# Mutations in a minibinder against phospholipase A2

The target is phospholipase A2 from Murinae.

Target sequence: MKLLLLAALLTAGAAAHSISPRAVWQFRNMIKCTIPGSDPLKDYNNYGCYCGLGGWGTPVDDLDRCCQTHDHCYSQAKKLESCKFLIDNPYTNTYSYSCSGSEITCSAKNNKCEDFICNCDREAAICFSKVPYNKEYKNLDTGKFC

Starting minibinder: FPMTVKEFYIMAFNYIKSATGKEQKEFLKNLGKAIEKTKKEEPKSNADSIFFLAFFDTAEELEEKKAKQ

Predicted complex (target, then binder):
């Protein structure tokens, strides 16, 4: 029951820091800059071993490697002194970027942490656009194959 | 999405908790509808992925309504 999961989080002492889902939509929209026909929250969620929530094991293909690299990039961001507030949730802050002719430009107005995260997302969006999408790896049984 | 399952549920909980009583009740109702819709559209997806999609669809609708007020 999804409501029971929500109640468990309430009792587990959720983080007090304000959380905004805009960072997830921001990454989705960035992917649509490089792949306009995509539906990124569906297409790149629960794919392979690394695309979606969490990740472990050996990437199954090039797209999965894009996702592994993206995960690693966020892990490096959490180690930056300027990104300390991201330690528990990397989506608590948003950056500025522009999309022109499928080209992504991270804004010079971004602070150091925002710029790092923006470039993590930019590199992933570019990576996704250059590699095959193998439908057989959507909803992969990660317990068996990762 | 370089976010663990735990991080996602913490974010979702805090988002829901930040809503007012009436908005929160309406959000949870619409989330229930979105979960059922998503289960039909993605029948092979696991429960966490279904909740993920439904949550962000529902949150986006709420944020769009708030932007028009």
């Amino acid at each position: 029951m999804k409501l029971l999961l929500l109640a468990a989080l309430l009792t587990a002492g959720a983080a007090a820091h304000s959380i905004s889902p805009r960072a997830v939509w921001q990454f989705r929209n960035m992917i649509k800059c490089t792949i306009p026909g995509s539906d990124p929250l569906k297409d790149y969620n629960n794919y392979g071993c690394y695309c979606g929530l969490g990740g472990w094991g050996t990437p199954v293909d090039d797209l999965d490697r894009c996702c592994q690299t993206h995960d690693h990039c966020y892990s490096q961001a959490k180690k930056l002194e300027s990104c300390k507030f991201l330690i528990d949730n990397p989506y608590t802050n948003t950056y500025s970027y522009s999309c022109s002719g499928s080209e992504i430009t991270c804004s010079a107005k971004n602070n150091k942490c925002e710029d790092f995260i923006c470039n993590c997302d930019r590199e992933a969006a570019i990576c996704f656009s250059k590699v095959p999408y193998n439908k057989e790896y959507k909803n992969l049984d990660t317990g068996k194959f990762c | 999405f370089p976010m663990t399952v735990k991080e996602f549920y913490i974010m979702a909980f805090n988002y829901i908790k930040s809503a007012t009583g009436k908005e929160q009740k309406e959000f949870l109702k619409n989330l229930g509808k979105a979960i059922e819709k998503t289960k039909k559209e993605e029948p092979k997806s696991n429960a966490d992925s279904i909740f993920f999609l439904a949550f962000f669809d529902t949150a986006e609708e709420l944020e769009e309504k708030k932007a028009k007020q």

Nothing here was tested at the bench: all structures and all effects on binding are a model's predictions.

## Polar contacts around target Arg22, Arg28 and Asn139

Glu60Gln ranks lower than the starting sequence, which remains the working design. In the binder's third helix, Glu60 lies against target Trp25 and forms a salt bridge with target Arg28. Glutamine keeps the tryptophan contact but offers the arginine only a neutral hydrogen bond, so the missing charge is the likely cost.

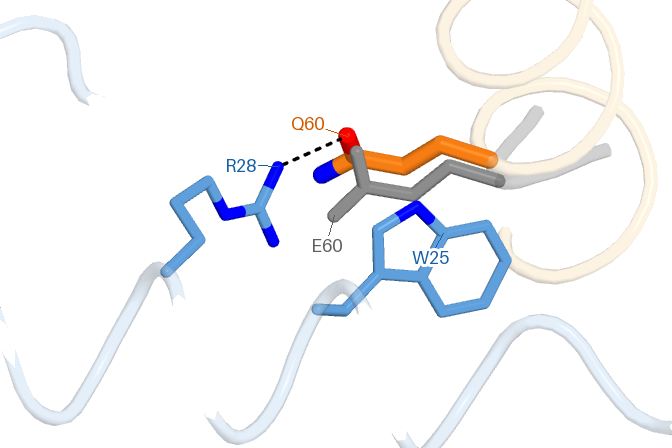
Glu60Gln beside target Trp25 and Arg28, with the old side chain in gray, the new one in orange and target residues in blue. These views use one predicted model apiece and draw its polar contacts as dashes; some don't hold up in repeat predictions, and the text doesn't count them.

Ser45His/Glu63Asp also ranks lower. In the loop before the third helix, binder Ser45 hydrogen-bonds to target Asn139, whereas histidine bonds to and rests against target Lys138. Binder Asp63, though shorter than glutamate, still pairs with target Arg22 and touches Trp25. Hydrogen bonds even appear nearby, to target Asn45 and Asn46, so the contacts do not readily explain the drop.

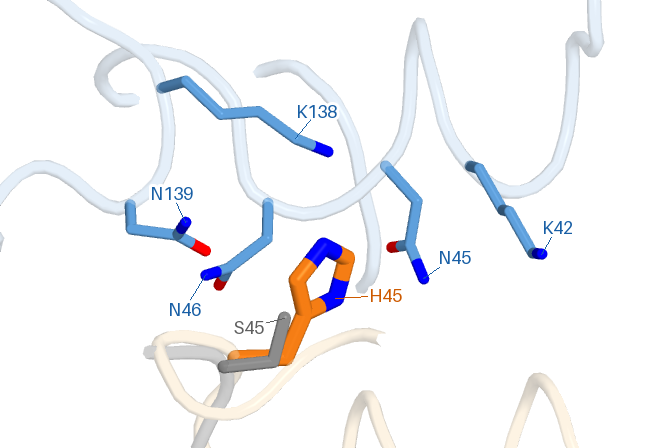
Ser45His near target Asn45, Asn46, Lys138 and Asn139.

## Hydrophobic side chains in and behind the interface

Met11Leu/Phe51Asp ranks far worse, and the model cannot place this binder reliably. Met11, in the binder's first helix, normally meets target Ile19, while Phe51, in the third, has no stable partner on the target. Branched leucine may fit less well than methionine, or aspartate may unsettle its helix; the pair does not separate these possibilities.

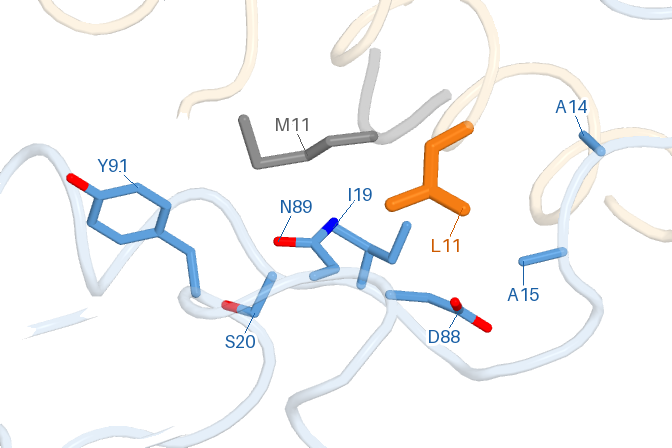
Met11Leu laid onto the earlier design's pose, near target Ala15, Ile19 and Ser20.

Ile35Glu/Phe51Trp is predicted to diminish binding greatly, again leaving no trustworthy pose. Neither binder residue makes a steady target contact beforehand, so the cause may be indirect. A charge in the second helix or a larger ring in the third could disturb how the binder folds.

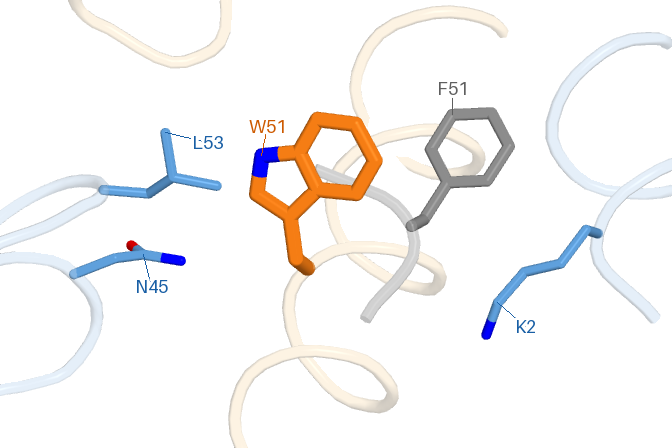
Phe51Trp laid onto the earlier design's pose, with target Lys2, Asn45 and Leu53.

Phe1Ala/Tyr15Lys ranks worse. The binder's N-terminal Phe1 nestles among target Val24, Phe27, Leu41 and Gly52, a largely nonpolar patch, while alanine only grazes Gly52 and Leu53. In the binder's first helix, Tyr15 covers target Pro21, which lysine hardly reaches. Binder Ser45 also loses its bond to target Asn139, although Ser49 gains one to target Asn45. Removing either ring could account for the decline.

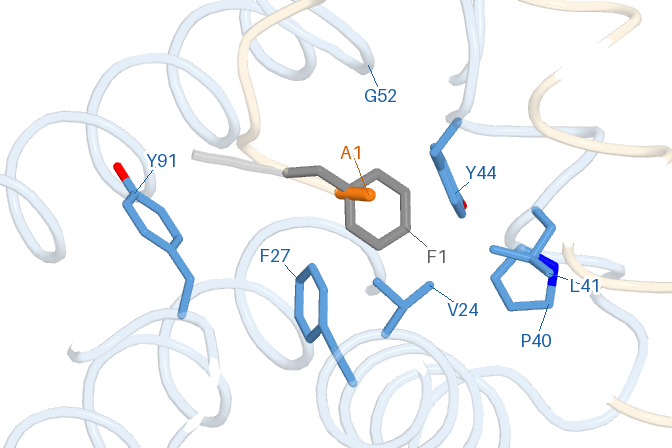
Phe1Ala among target Val24, Phe27, Leu41 and Gly52.

Ile10Glu/Phe56Met ranks higher and becomes the working design. Ile10, in the binder's first helix, only brushes target Leu9, and glutamate finds no steady partner. In the third helix, Met56 preserves the contacts of Phe56 with target Pro21, Val24 and Trp25, including the backbone hydrogen bond to Trp25, and also reaches Leu41. A flexible side chain may follow this nonpolar surface better than a rigid ring, though either mutation could supply the gain.

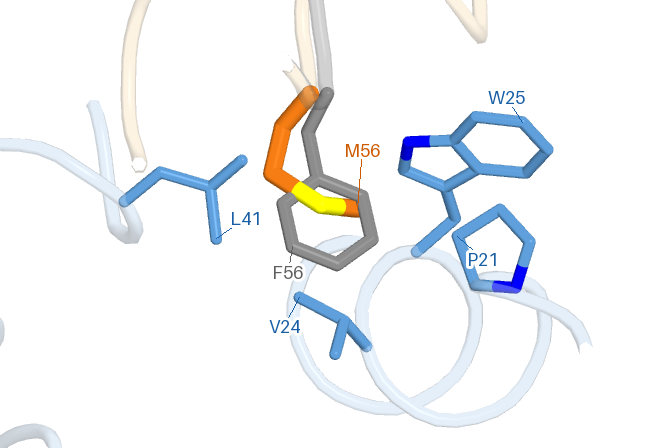
Phe56Met against target Pro21, Val24, Trp25 and Leu41.

## The third helix and its neighbors

Lys68Ala ranks about level with the working design and is not kept. The position lies at the binder's C-terminal end, where neither side chain engages the target, consistent with the lack of effect.

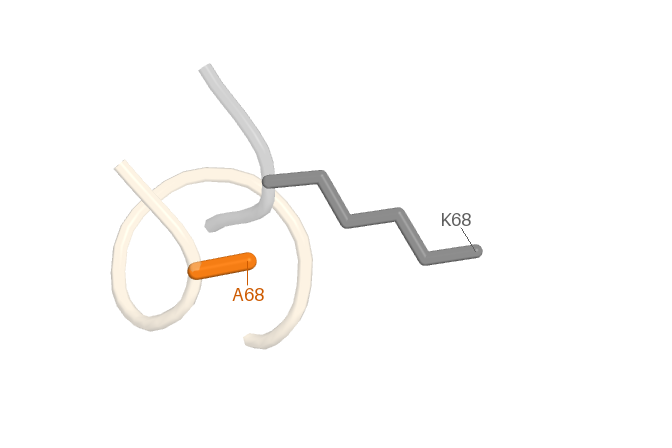
Lys68Ala, with no target residue close enough to be drawn.

With Glu7Lys/Ala59Arg, the design ranks much lower and has no dependable pose. Glu7, in the binder's first helix, forms a salt bridge with target Lys78, so lysine would put like charges together. Binder Ala59 sits against target Trp25, where a long arginine may not fit. Either change could be enough.

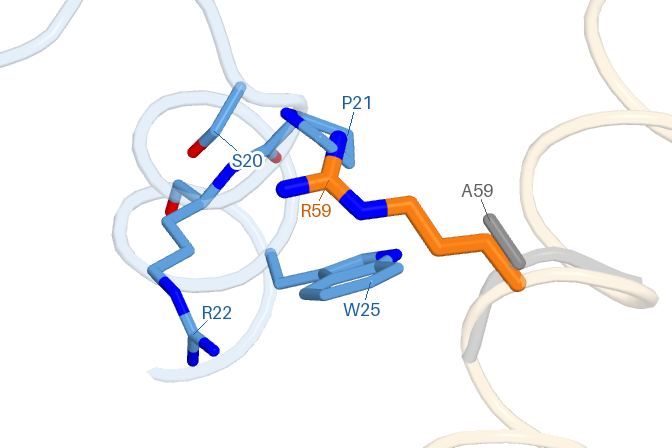
Ala59Arg laid onto the earlier design's pose, beside target Pro21, Arg22 and Trp25.

Phe51Arg/Asp57Glu is predicted to boost binding, and both mutations join the working design. Unlike phenylalanine, binder Arg51 reaches target Leu4, presumably using the aliphatic part of its side chain. Binder position 57 has no steady target contact with either acid, though glutamate generally suits a helix better. Elsewhere, binder Lys44 now meets target Asn139 and Ser49 engages target Asn45 and Asn46, while Met3 leaves target Tyr91.

Neither mutation can be credited alone. The result does show that position 51 need not be aromatic, so losing that ring is probably not the whole explanation for the aspartate mutant.

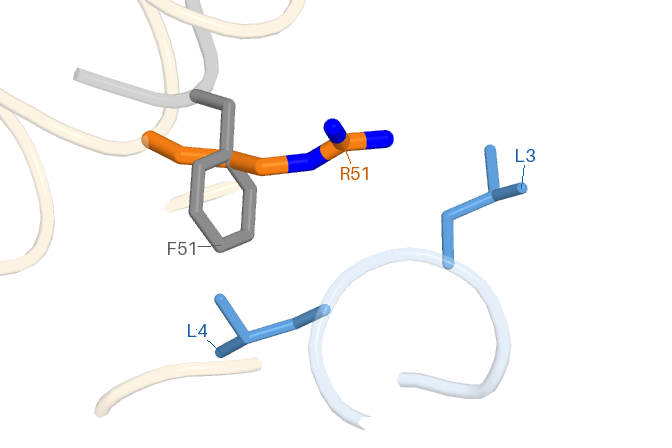
Phe51Arg near target Leu3 and Leu4.

## Facing target Ser18, Ile19 and Tyr91

Asn14Phe/Ser18Thr ranks far lower, and the binder shifts on the target. In the working design's first helix, Asn14 hydrogen-bonds to target Ser18. Phenylalanine cannot make that bond and ends up against target Pro90. The binder's own Ser18 skims target Tyr91, whereas threonine has no steady contact. Binder Met11 also leaves target Ile19, and Ser49 loses its bond to target Asn45. Asn14 may help hold the helix in register, but it is not tested alone.

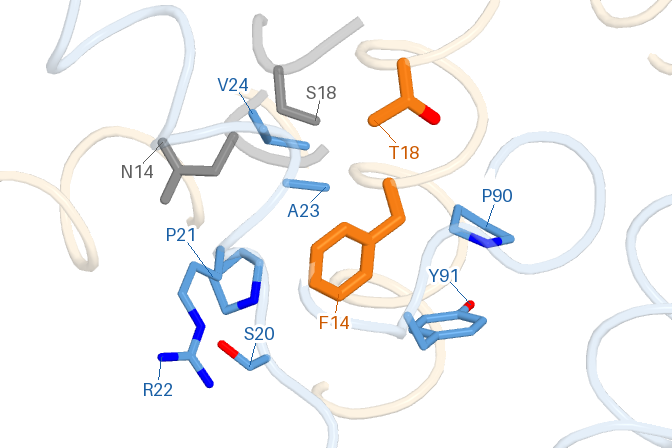
Asn14Phe/Ser18Thr, with the old binder laid onto the new pose, near target Pro21, Pro90 and Tyr91.

Met3Asp/Tyr9Trp ranks much worse, with no credible placement. In the binder's N-terminal loop, Met3 lies against target Ile19 and Leu53 and makes a backbone-to-backbone hydrogen bond with Gly54. A short, charged aspartate is a poor chemical match for those nonpolar neighbors. Binder Tyr9 has no steady target contact here, and the effect of enlarging it is unknown.

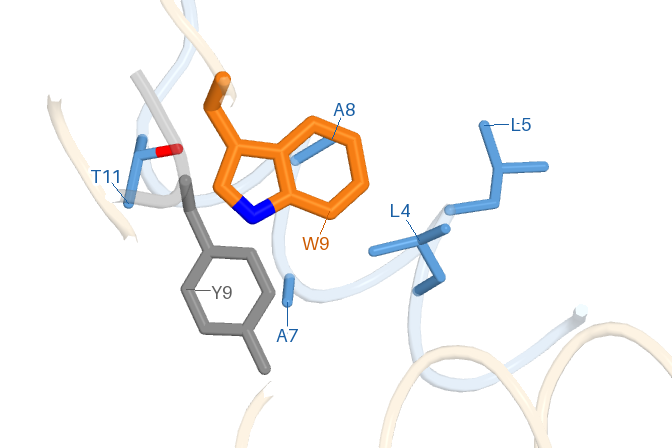
Tyr9Trp laid onto the earlier design's pose, near target Leu4, Ala7 and Ala8.

For Pro2Ser/Ala59Leu, the prediction is greatly diminished binding in a shifted pose. Binder Pro2 rests against target His70 and Tyr74. Serine keeps His70, loses Tyr74, and hydrogen-bonds to Asp71 and, through the backbone, to Tyr91. Binder Leu59 touches target Pro21 as well as Trp25. Meanwhile, binder Met3 trades target Ile19 for Tyr91, and Asn14 loses its bond to target Ser18.

The new contacts evidently do not compensate. Proline may stiffen the loop usefully, or position 59 may lack room, which would also fit the arginine mutant.

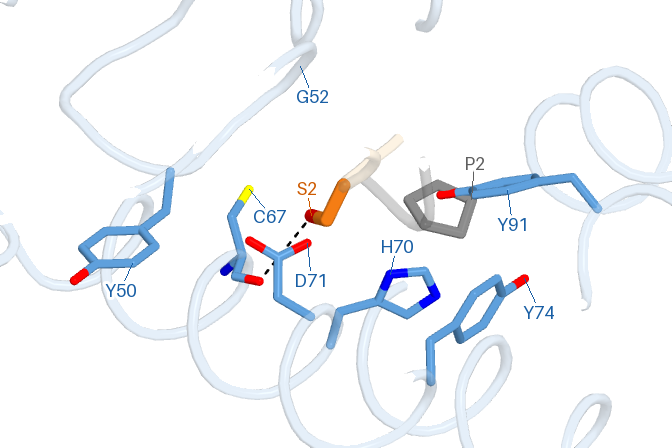
Pro2Ser near target His70, Asp71, Tyr74 and Tyr91.

## Around target Lys78 and Lys42

Glu7Leu/Lys44Ile ranks far below the working design, and its position on the target is uncertain. Leucine cannot form the salt bridge between binder Glu7 and target Lys78. Isoleucine replaces the binder loop lysine that lies against target Asn139. Both mutants that remove Glu7 fare badly, suggesting that the acid matters, although each carries a second mutation.

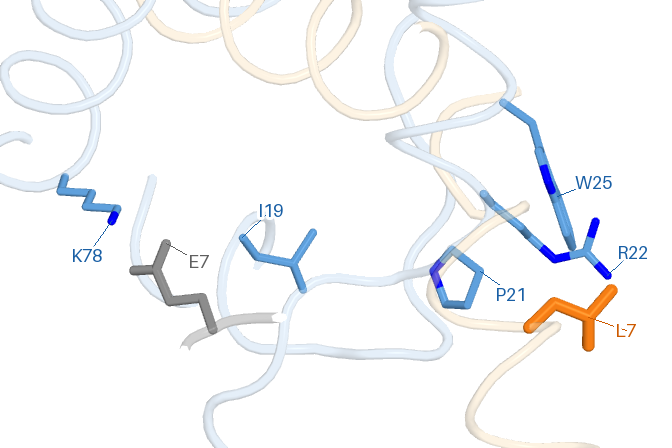
Glu7Leu laid onto the earlier design's pose, with target Ile19 and Lys78.

Glu41Arg on its own is predicted to diminish binding sharply, and no reliable pose emerges. Glu41, in the binder's second helix, has no steady target contact in the working design, but it pairs with target Lys42 in the starting complex. Reversing its charge may cause repulsion from that lysine or upset the binder's own structure. A residue can matter even without a persistent contact.

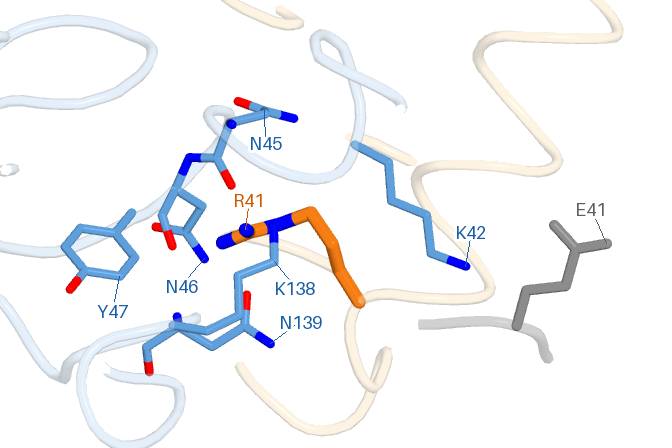
Glu41Arg laid onto the earlier design's pose, near target Lys42, Lys138 and Asn139.

## Target Leu53 and Trp25

Met3Gln ranks far worse, with no convincing complex. Glutamine is close to methionine in length and could in principle keep the backbone bond to target Gly54, but it brings a polar amide to target Ile19 and Leu53. Together with the aspartate mutant, this single change points to a need for a nonpolar side chain at binder position 3.

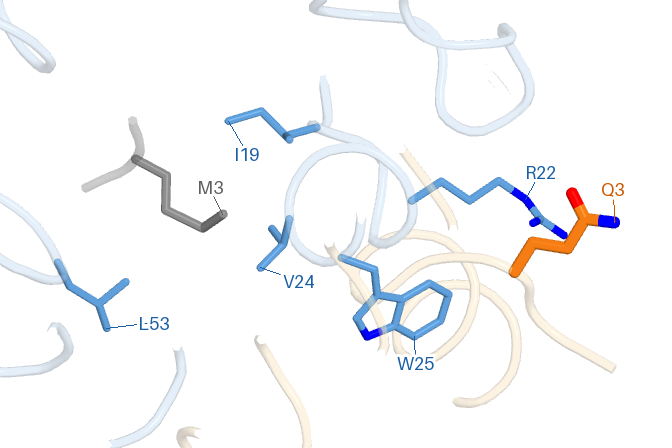
Met3Gln laid onto the earlier design's pose, near target Ile19, Val24 and Leu53.

Phe8Met/Glu63Tyr likewise ranks much lower and cannot be placed with confidence. Phe8, in the binder's first helix, presses on target Leu53, and methionine offers no comparable flat surface. Tyrosine at binder position 63 might still touch target Trp25, but cannot form the salt bridge to Arg22. The aspartate mutant keeps that bridge and suffers less, which fits a role for the charge without proving it.

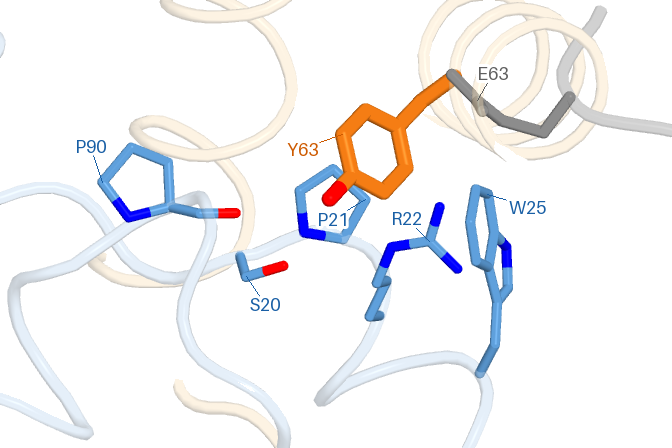
Glu63Tyr laid onto the earlier design's pose, beside target Arg22 and Trp25.

Lys17Leu/Met56Phe ranks worse. Position 17, in the binder's first helix, makes no steady target contact with either residue. The restored Phe56 touches target Pro21, Val24 and Trp25, just as methionine does in the working design, and adds a backbone bond to Trp25. Binder Phe1 gains target Pro40, while Asn14 loses its bond to target Ser18. Methionine is thus on the better side of both comparisons at position 56, but neither isolates it, and the local contacts do not explain this decline.

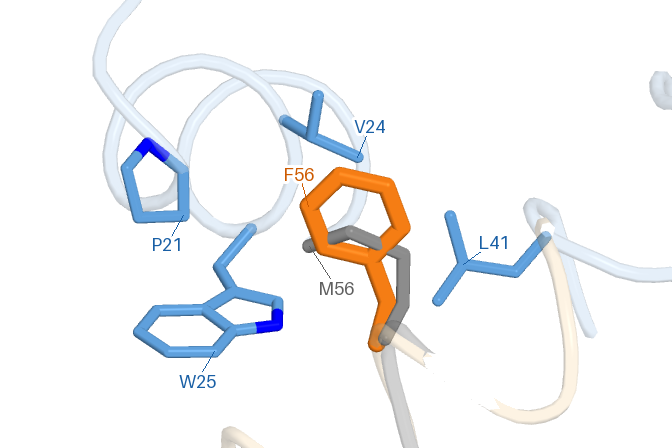
Met56Phe against target Pro21, Val24, Trp25 and Leu41.

## The interface rim

Glu42Phe ranks better and is carried into the working design. In the loop after the binder's second helix, Glu42 touches target Lys42 and forms a salt bridge with it. Phenylalanine gives up the bridge but contacts both target Lys42 and Lys138. Lysines have long aliphatic stems that an aromatic ring can cover, and here that may be worth more than an ion pair.

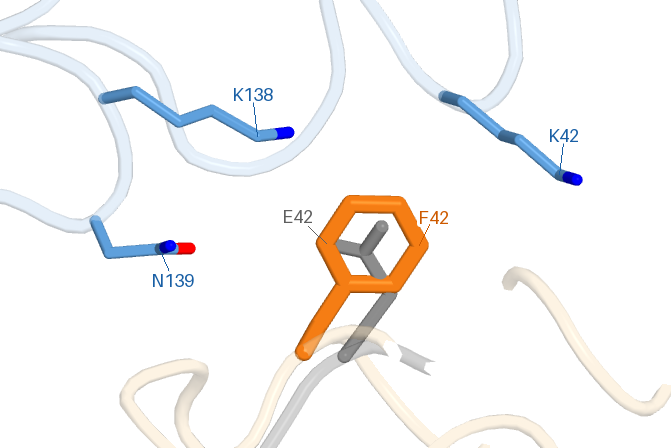
Glu42Phe with target Lys42, Lys138 and Asn139.

Phe13Leu leaves the ranking essentially unchanged and is not adopted. Phe13, in the binder's first helix, lies along target Leu5, Ala8, Leu9 and Ala12, whereas leucine merely brushes Leu10. Binder Phe52 gains target Leu41, and Phe42 loses target Lys138. That so much contact can go with so little effect suggests that this patch contributes little.

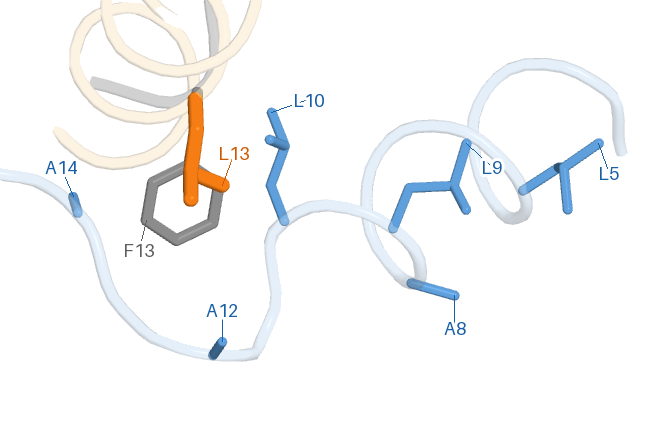
Phe13Leu near target Leu5, Ala8, Leu9, Leu10 and Ala12.

## The resulting design

The best design carries Ile10Glu/Glu42Phe/Phe51Arg/Phe56Met/Asp57Glu. It ranks far higher than the start, and its interface is predicted with confidence.

Final sequence: FPMTVKEFYEMAFNYIKSATGKEQKEFLKNLGKAIEKTKKEFPKSNADSIRFLAFMETAEELEEKKAKQ

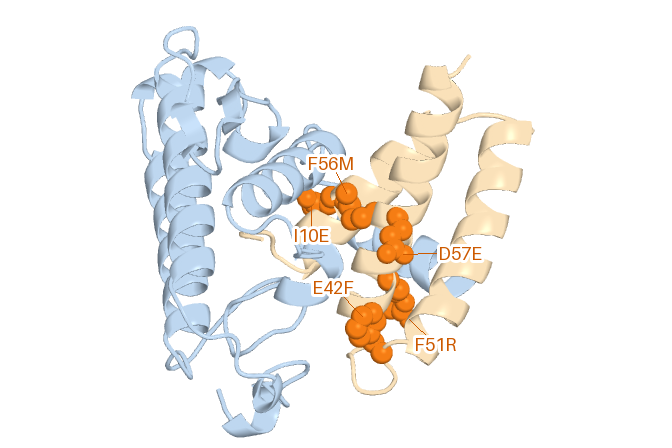
The whole final complex, with the target in pale blue, the binder in pale orange and side chains that differ from the start as orange spheres.

## What the target wants from a binder

The predictions favor a nonpolar center. The clearest case is binder Met3, against target Ile19 and Leu53. Paired mutants give weaker support for keeping binder Phe1 by target Val24, Phe27 and Leu41, Pro2 by His70 and Tyr74, Phe8 on Leu53, Met11 on Ile19 and Tyr15 on Pro21. Against target Trp25, they favor a flexible methionine at binder position 56 and a small alanine at 59.

Around that center, the predictions favor acids facing the target's basic residues: binder Glu60 with Arg28, Glu41 near Lys42 and, less directly shown, Glu7 with Lys78 and Glu63 with Arg22. Binder position 42 is the exception, preferring an aromatic ring against target Lys42 and Lys138. Binder Asn14 appears worth keeping for its hydrogen bond to target Ser18.

Binder positions 13 and 68 tolerate the smaller residues tried. Contacts from Phe13 and Arg51 deserve caution, because the target's hydrophobic N-terminal stretch corresponds to the signal peptide that is cleaved from secreted phospholipase A2.

The changes that the predictions most clearly disfavor are a polar side chain at binder position 3, a positive charge at 41 and loss of the charge at 60. Removing the acid at 7 or 63, or adding bulk at 59, also looks risky.